Student: A loop glutamate sits among several polar antibody side chains at this site on an AsnC family transcriptional regulator from Loktanella.

The target sequence is: MTTCVFVQIRCTPGTTYDVADAIALREIHSELYSTSGDFDLLMKAYVPTDRDVGHFINESVAGIKGIERTLTTLTFKAF

The starting antibody Fv is: VH: QVQLVESGGGVVQPGGSLRLSCAASGFTFSSHSMHWVRQVPGKGLEWVAIISRDGRVKYYADSVQGRFTISRDNSKKTLFLRMNSLRAEDTAVYYCAKNEGGFTALQYWGQGTLVTVSS VL: DIQMTQSPSTLSASVGDRVTITCRASQGIIDNLAWYQQKPGKAPKLLIYKADNLESGVPSRFSGSGSGTEFTLTITSLQPEDFATYYCQQYFGGWTFGQGTKVEIK

Folding the sequences together gives this model.
């Protein structure tokens, strides 16, 4: 059983595509986009319901160079 | 039942080329990153290469960079390793392995195919 | 490049013994550490991922522990089928294996 979340990722300038490649290799995301604004990537991911969401996301991206911060948005219901 | 079956190994002279194949079944091949790992007989394991699920992202060990090419055909559920400019130190059993999602551990392994580089 | 060092290189043990194998990383890898078992002529088999998570189908006598730079694989009651070579592998930055630990019959 999983919960859908959206994660915005801010990257060190010039590293966005390297970060995207690292995410792709780890199979973290179901969808991944480059975006405009304060963040550089938007990731859709599924987190096991028996796990802390923040901890799970931080562990999933641990060691990827170029990530400055993440902002995770929980979802409650899909329409 | 997940299965990975390597083929294409054999004896080749230094400077020669080979293409290894890995036939995958029992899982959604196109949803997973795939690896090649090698092992000199009687020695330890050495990671060789990874390819993302859509084939766009490829990464290689320094020892093979520029000589080996990883690729995949998702419609045929097959992983490949093209090895050029082979050297004696490339002699090894070559395994394909399935990535463990989110953590990049090597969840399932084939039984390997032997590549021998000798004159 | 993250180096992985296993100790001991070879370990002699009897059926029923508790066996402990240590793996050290050259820098912190959090918990991005896997353990594999390999028997002669066979492919490696994943035992533990994320330092302490038991892979499905692996007997409960196997356990992993540790974080950061030091990790341990423990077999609580060694069985005849457990005589094999064991490898750790980090996946925090790249994919690097330890040199292996051969567990032999005493």
């Amino acid at each position: 059983m999983t919960t859908c979340v959206f994660v915005q990722i801010r990257c060190t300038p010039g590293t966005t595509y390297d970060v995207a490649d690292a995410i792709a290799l780890r199979e973290i995301h179901s969808e991944l986009y480059s975006t405009s604004g304060d963040f550089d990537l938007l990731m859709k991911a599924y987190v096991p319901t028996d796990r802390d969401v923040g901890h799970f996301i931080n562990e999933s991206v641990a060691g990827i160079k170029g990530i400055e911060r993440t902002l995770t948005t929980l979802t409650f219901k899909a329409f | 039942q997940v299965q990975l079956v390597e083929s294409g190994g054999g004896v080749v002279q230094p400077g020669g080329s080979l293409r290894l194949s890995c036939a995958a079944s029992g899982f959604t091949f196109s949803s997973h990153s795939m690896h090649w790992v090698r092992q000199v007989p009687g020695k330890g394991l050495e990671w060789v290469a990874i390819i993302s699920r859509d084939g766009r992202v490829k990464y290689y060990a320094d020892s093979v960079q520029g000589r080996f090419t990883i690729s995949r055909d998702n419609s045929k559920k097959t992983l490949f390793l093209r090895m050029n400019s082979l050297r004696a130190e490339d002699t090894a059993v070559y395994y394909c392995a399935k990535n463990e999602g989110g953590f990049t551990a090597l969840q399932y392994w084939g039984q390997g195919t032997l590549v021998t580089v000798s004159s | 490049d993250i180096q992985m060092t296993q100790s001991p290189s070879t370990l002699s043990a009897s059926v029923g013994d508790r066996v402990t194998i240590t793996c050290r990383a050259s820098q912190g890898i959090i918990d991005n550490l896997a353990w594999y078992q390999q028997k002669p002529g066979k492919a490696p088999k994943l035992l533990i991922y994320k330092a302490d998570n038991l892979e499905s189908g692996v007997p409960s006598r196997f356990s992993g522990s540790g974080s950061g730079t030091e990790f341990t694989l423990t077999i609580t009651s060694l069985q005849p089928e457990d005589f094999a070579t064991y490898y750790c592998q980090q996946y925090f930055g790249g994919w690097t294996f330890g040199q292996g630990t051969k567990v032999e019959i005493k």

How do they meet?

Tutor: That glutamate, target E27, hydrogen-bonds with heavy H32, S33 and N99. Nearby, target L25 lies against heavy I50 and V57. Numbering is sequential along each chain, and antibody residues are marked heavy or light. All structures and effects on binding here are computed, not measured.

Student: What happens with heavy V57->R and heavy T104->D?

Tutor: The valine rests on target D21 and L25, the threonine on target R26. Predicted affinity decreases sharply, and no reliable pose emerges. Charges may suit these packed positions poorly, but the swaps cannot be judged separately.

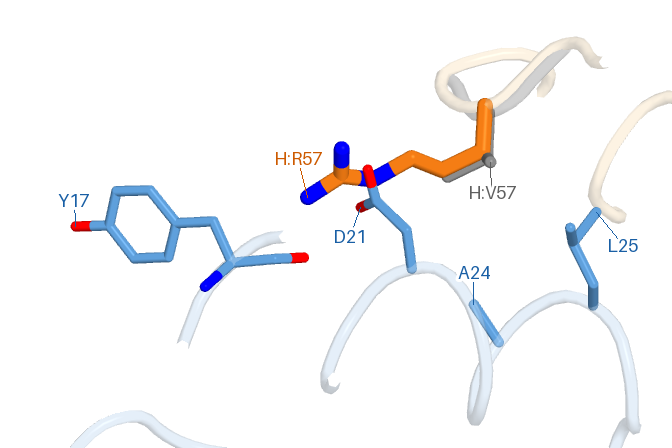
Heavy V57->R is overlaid on the earlier pose, with the old side chain gray, the new one orange and target Y17, D21, A24 and L25 blue. In every panel, a dashed line is a polar contact in that particular model; the description keeps to bonds found in a majority of the models.

Student: And heavy V57->L alone, at that contact with target D21 and L25?

Tutor: It ranks far lower, and its placement is uncertain. Since leucine is also hydrophobic, valine's compact shape probably matters. The start remains the parent sequence.

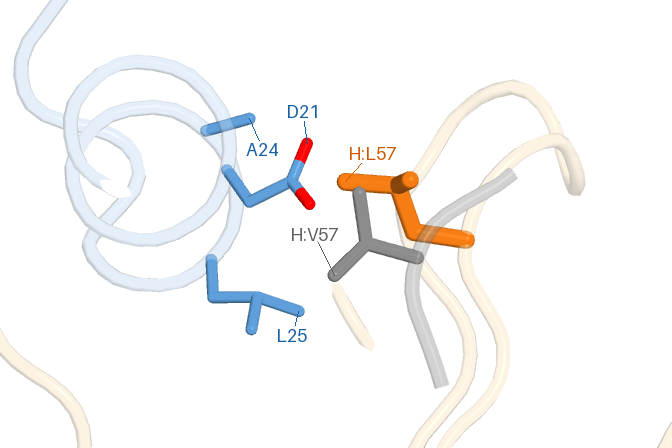
Heavy V57->L appears with target D21, A24 and L25.

Student: What about heavy G101->S with light D31->W?

Tutor: The glycine grazes target E27, and the aspartate sits near the similarly charged target E59. Predicted affinity increases, making this the parent sequence. Serine hydrogen-bonds to target E27, and tryptophan lies against target E59 and A62, probably replacing repulsion with packing. Meanwhile, light F92 loses its contacts with target R26 and A62.

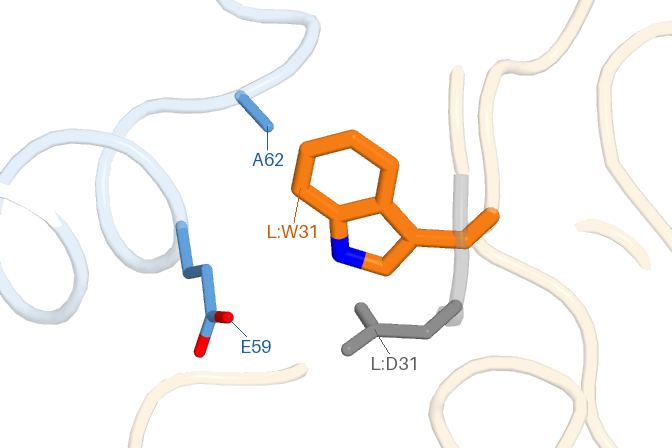
Light D31->W is shown with target E59 and A62.

Student: How does heavy H32->N fare?

Tutor: The histidine presses against target E27 and hydrogen-bonds to it. This swap is expected to hurt. Asparagine hardly reaches the glutamate, and heavy N99 and S101 lose their bonds to it, though heavy S33 gains one. The ring may help organize this network.

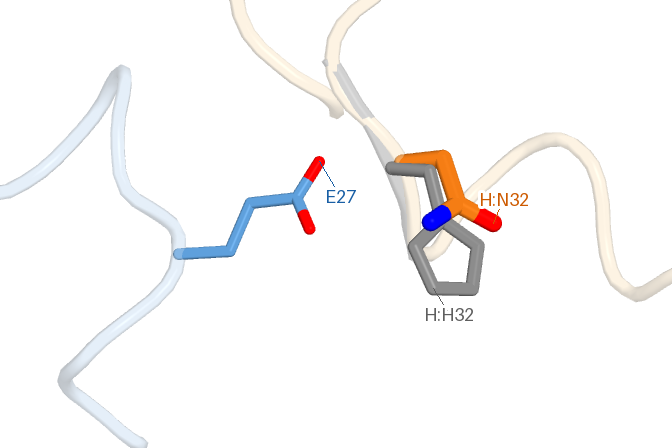
Heavy H32->N is drawn beside target E27.

Student: Suppose heavy S52->Y comes with heavy N99->I?

Tutor: The serine brushes target L25, while the asparagine hydrogen-bonds to that residue's backbone and to target E27. The variant ranks far lower, with no dependable pose. Added bulk, lost hydrogen bonds or both could be responsible.

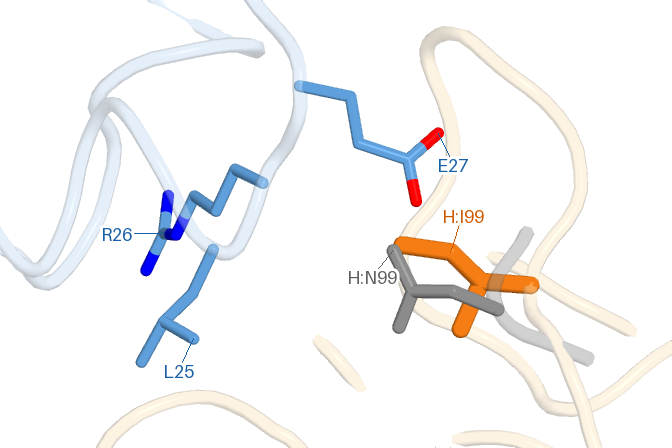
Heavy N99->I is overlaid on the earlier pose near target L25, R26 and E27.

Student: What does heavy I50->E do?

Tutor: It replaces an isoleucine resting on target L25. Predicted affinity decreases greatly, and the complex is uncertain. Glutamate is probably a poor partner for leucine's hydrocarbon surface.

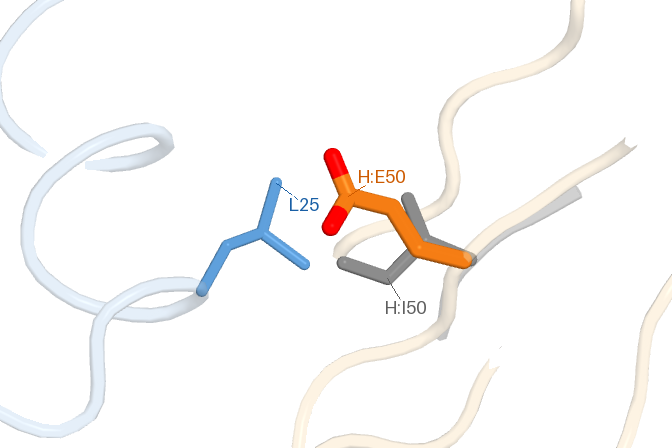
Heavy I50->E appears beside target L25.

Student: And heavy L106->F?

Tutor: This leucine has no consistent target contact. The variant ranks lower. Phenylalanine makes none either, yet heavy N99 loses its contacts with target L25 and E27, suggesting that the larger ring disturbs the loop indirectly.

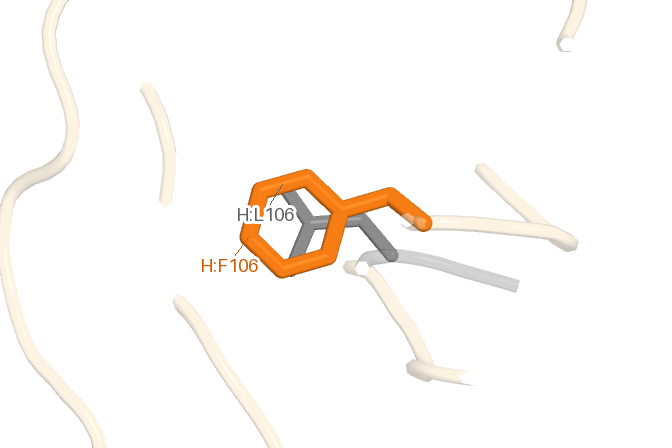
Heavy L106->F is shown with no target residue near enough to draw.

Student: How about heavy I50->T, again replacing the isoleucine against target L25?

Tutor: That is expected to hurt badly, and no convincing pose results. With both glutamate and the smaller, neutral threonine disfavored, this position seems to need a substantial hydrophobic side chain.

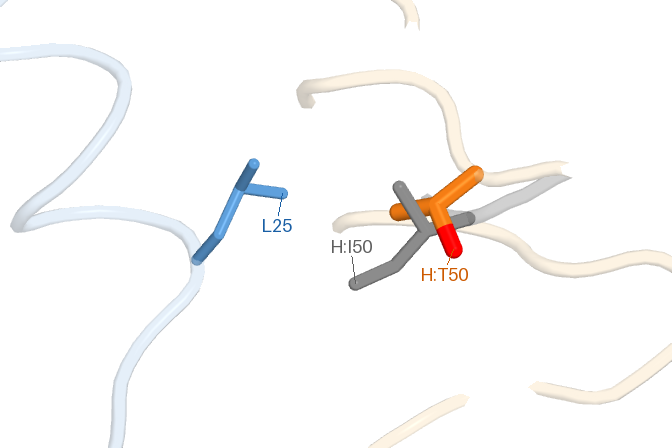
Heavy I50->T is drawn with target L25.

Student: What comes of heavy S52->D plus light F92->D?

Tutor: The serine only skims target L25, and the phenylalanine lies on target G63. The pair ranks higher and joins the parent sequence. Heavy D52 sits against target A24, while light D92 forms a salt bridge with target K65. That charge pairing plausibly helps, though neither swap is isolated.

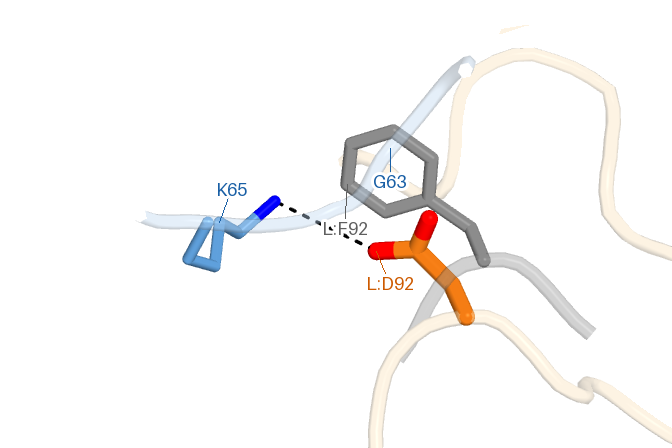
Light F92->D appears with target G63 and K65.

Student: And heavy F103->Y?

Tutor: The phenylalanine makes marginal contact with target R26. Predicted affinity increases, so the swap is carried forward. Tyrosine adds a hydroxyl but only grazes target R26 and E59, so the contacts do not explain the gain.

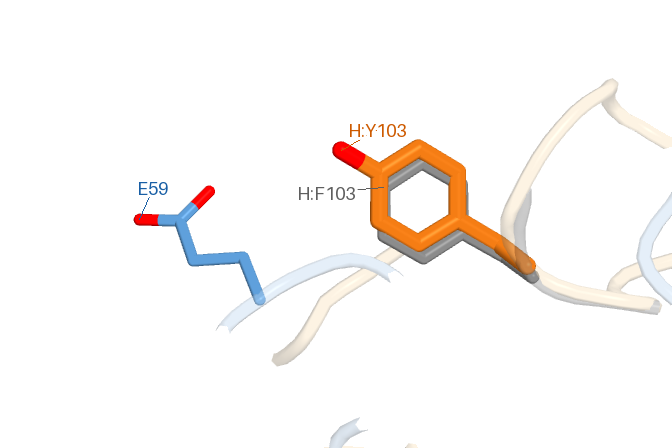
Heavy F103->Y is shown near target E59.

Student: What about heavy S31->L with light D92->E?

Tutor: The serine brushes target E27, and the aspartate pairs with target K65. Together the swaps are expected to hurt. Leucine stays peripheral, while glutamate keeps the salt bridge and also meets target G63. Heavy R53 loses a hydrogen bond to target H29, which may contribute, but either swap could be the cause.

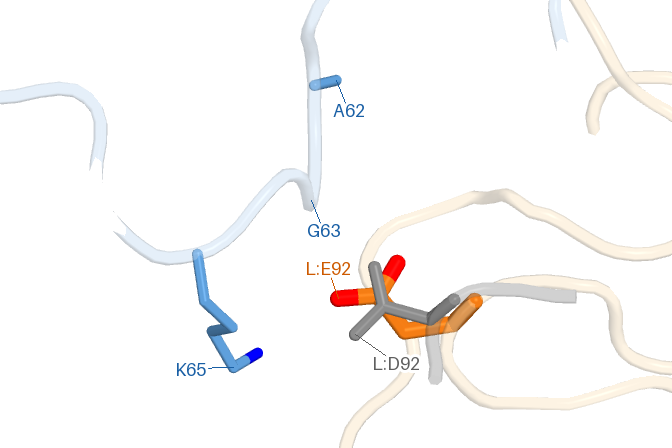
Light D92->E is drawn with target A62, G63 and K65.

Student: How does light N32->K compare?

Tutor: The asparagine hydrogen-bonds to the backbone of target A62. Predicted affinity decreases steeply, leaving no trustworthy pose. Lysine is probably too long to reproduce that close contact.

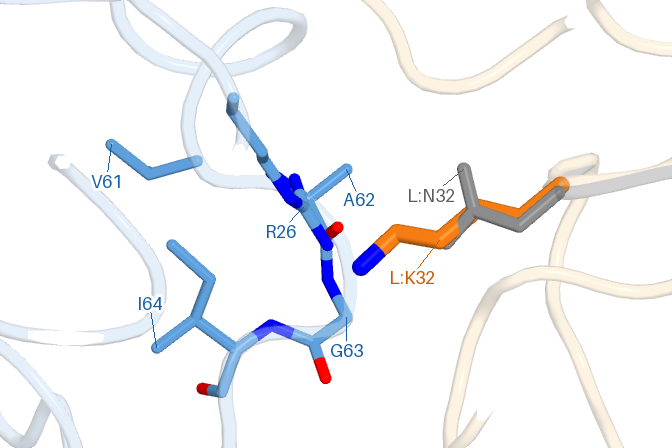
Light N32->K is overlaid on the earlier pose with target R26, V61, A62, G63 and I64.

Student: And heavy D52->Y together with light I30->E?

Tutor: The aspartate rests on target A24, the isoleucine on target A62. This variant ranks far lower and cannot be placed reliably. Tyrosine may crowd the helix, or glutamate may spoil a hydrophobic contact. Both variants with this tyrosine carry another swap, so its own effect is unresolved.

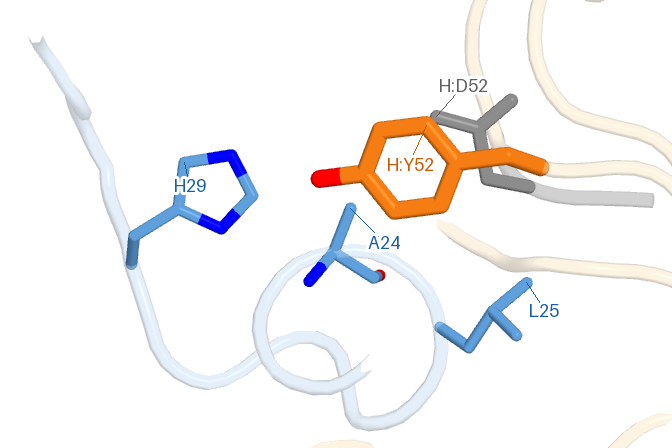
Heavy D52->Y is overlaid on the earlier pose with target A24, L25 and H29.

Student: What if heavy S101->G restores the starting residue?

Tutor: The serine donates a hydrogen bond to target E27. Reverting it decreases predicted affinity. Glycine scarcely contacts the glutamate, so this isolates a benefit from the serine, probably through its hydroxyl.

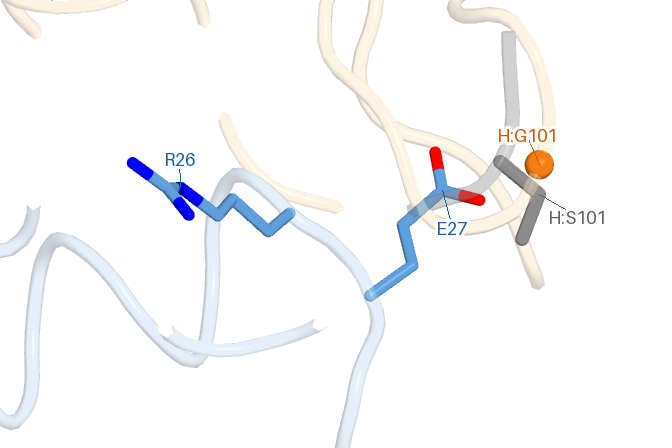
Heavy S101->G appears with target R26 and E27.

Student: How do light I30->D and light D92->R fare?

Tutor: The isoleucine lies against target A62, and the aspartate bridges to target K65. The combination is expected to hurt greatly, and its pose is unclear. Arginine could repel the lysine, while the new aspartate could sacrifice hydrophobic packing.

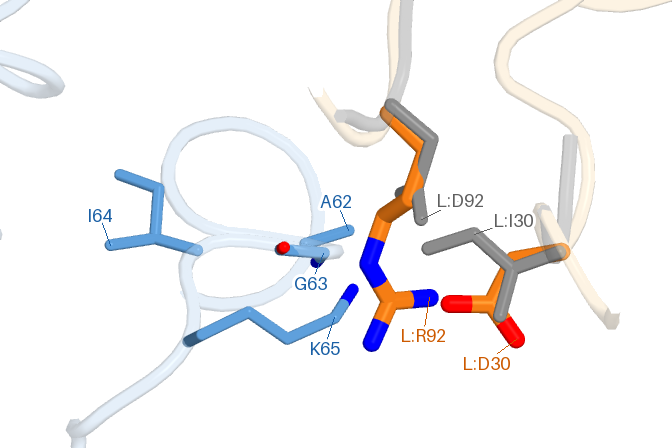
Light D92->R and light I30->D are overlaid on the earlier pose with target A62, G63, I64 and K65.

Student: What about heavy R53->Q?

Tutor: The arginine hydrogen-bonds to both backbone and side chain of target H29. The variant ranks far lower. Glutamine merely skims target A24, E27 and H29, and probably lacks the reach for those bonds.

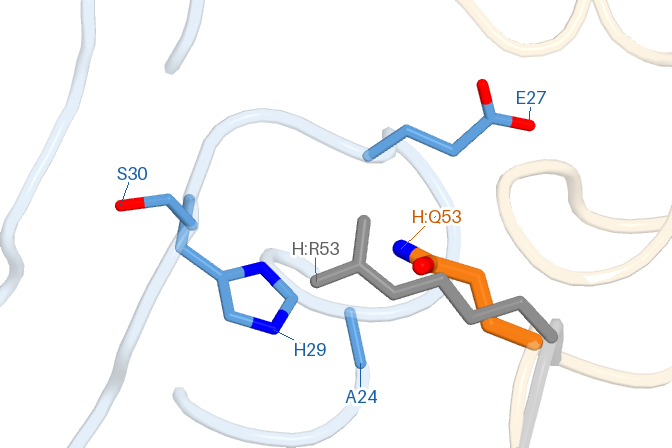
Heavy R53->Q is shown with target A24, E27, H29 and S30.

Student: And heavy N99->I by itself?

Tutor: The asparagine bonds to target E27 and the backbone of target L25. Predicted affinity decreases sharply. Isoleucine fits against target R26 and E27, but its side chain cannot hydrogen-bond. Heavy S33 and Y103 gain bonds elsewhere, while heavy R53 loses one to target H29, heavy T104 leaves target L25 and the light D92 salt bridge breaks. The asparagine seems to help position the wider interface.

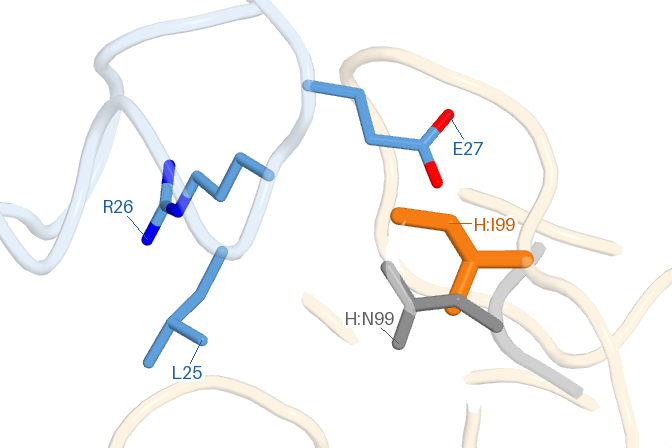
Heavy N99->I is drawn with target L25, R26 and E27.

Student: Which design ranks highest overall?

Tutor: The one carrying heavy S52->D, G101->S and F103->Y with light D31->W and F92->D. It ranks far higher than the start, and its interface is confidently predicted.

Its sequence is: VH: QVQLVESGGGVVQPGGSLRLSCAASGFTFSSHSMHWVRQVPGKGLEWVAIIDRDGRVKYYADSVQGRFTISRDNSKKTLFLRMNSLRAEDTAVYYCAKNESGYTALQYWGQGTLVTVSS VL: DIQMTQSPSTLSASVGDRVTITCRASQGIIWNLAWYQQKPGKAPKLLIYKADNLESGVPSRFSGSGSGTEFTLTITSLQPEDFATYYCQQYDGGWTFGQGTKVEIK

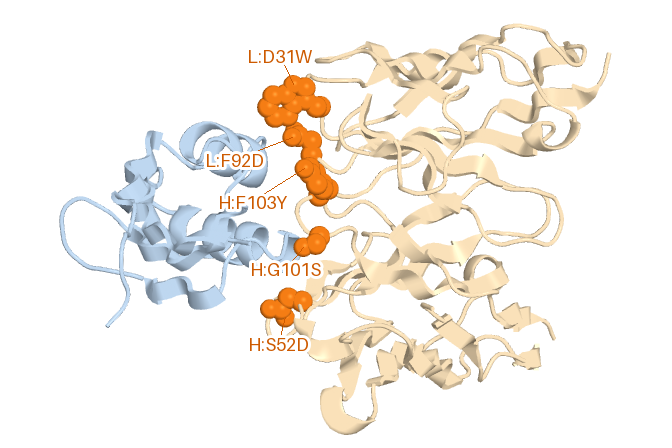
The final complex shows the target in pale blue, the binder in pale orange and side chains changed from the start as orange spheres.

Student: So what does this target want from a binder?

Tutor: The predictions favor hydrogen-bonding side chains around target E27, supplied by heavy H32, N99 and S101. Against target L25 they favor well-fitted hydrophobic residues, heavy I50 and V57, and at target H29 the long reach of heavy R53. Around target A62, the preferred design has light I30 and W31 for packing and light N32 for a backbone bond, with acidic light D92 facing target K65. The evidence for light I30, W31 and D92 comes only from paired swaps.

They disfavor polar replacements at heavy I50, longer side chains at heavy V57, lysine at light N32 and removing hydrogen bonds to target E27 or H29. Even extra bulk away from the target, as at heavy L106, can lower predicted affinity.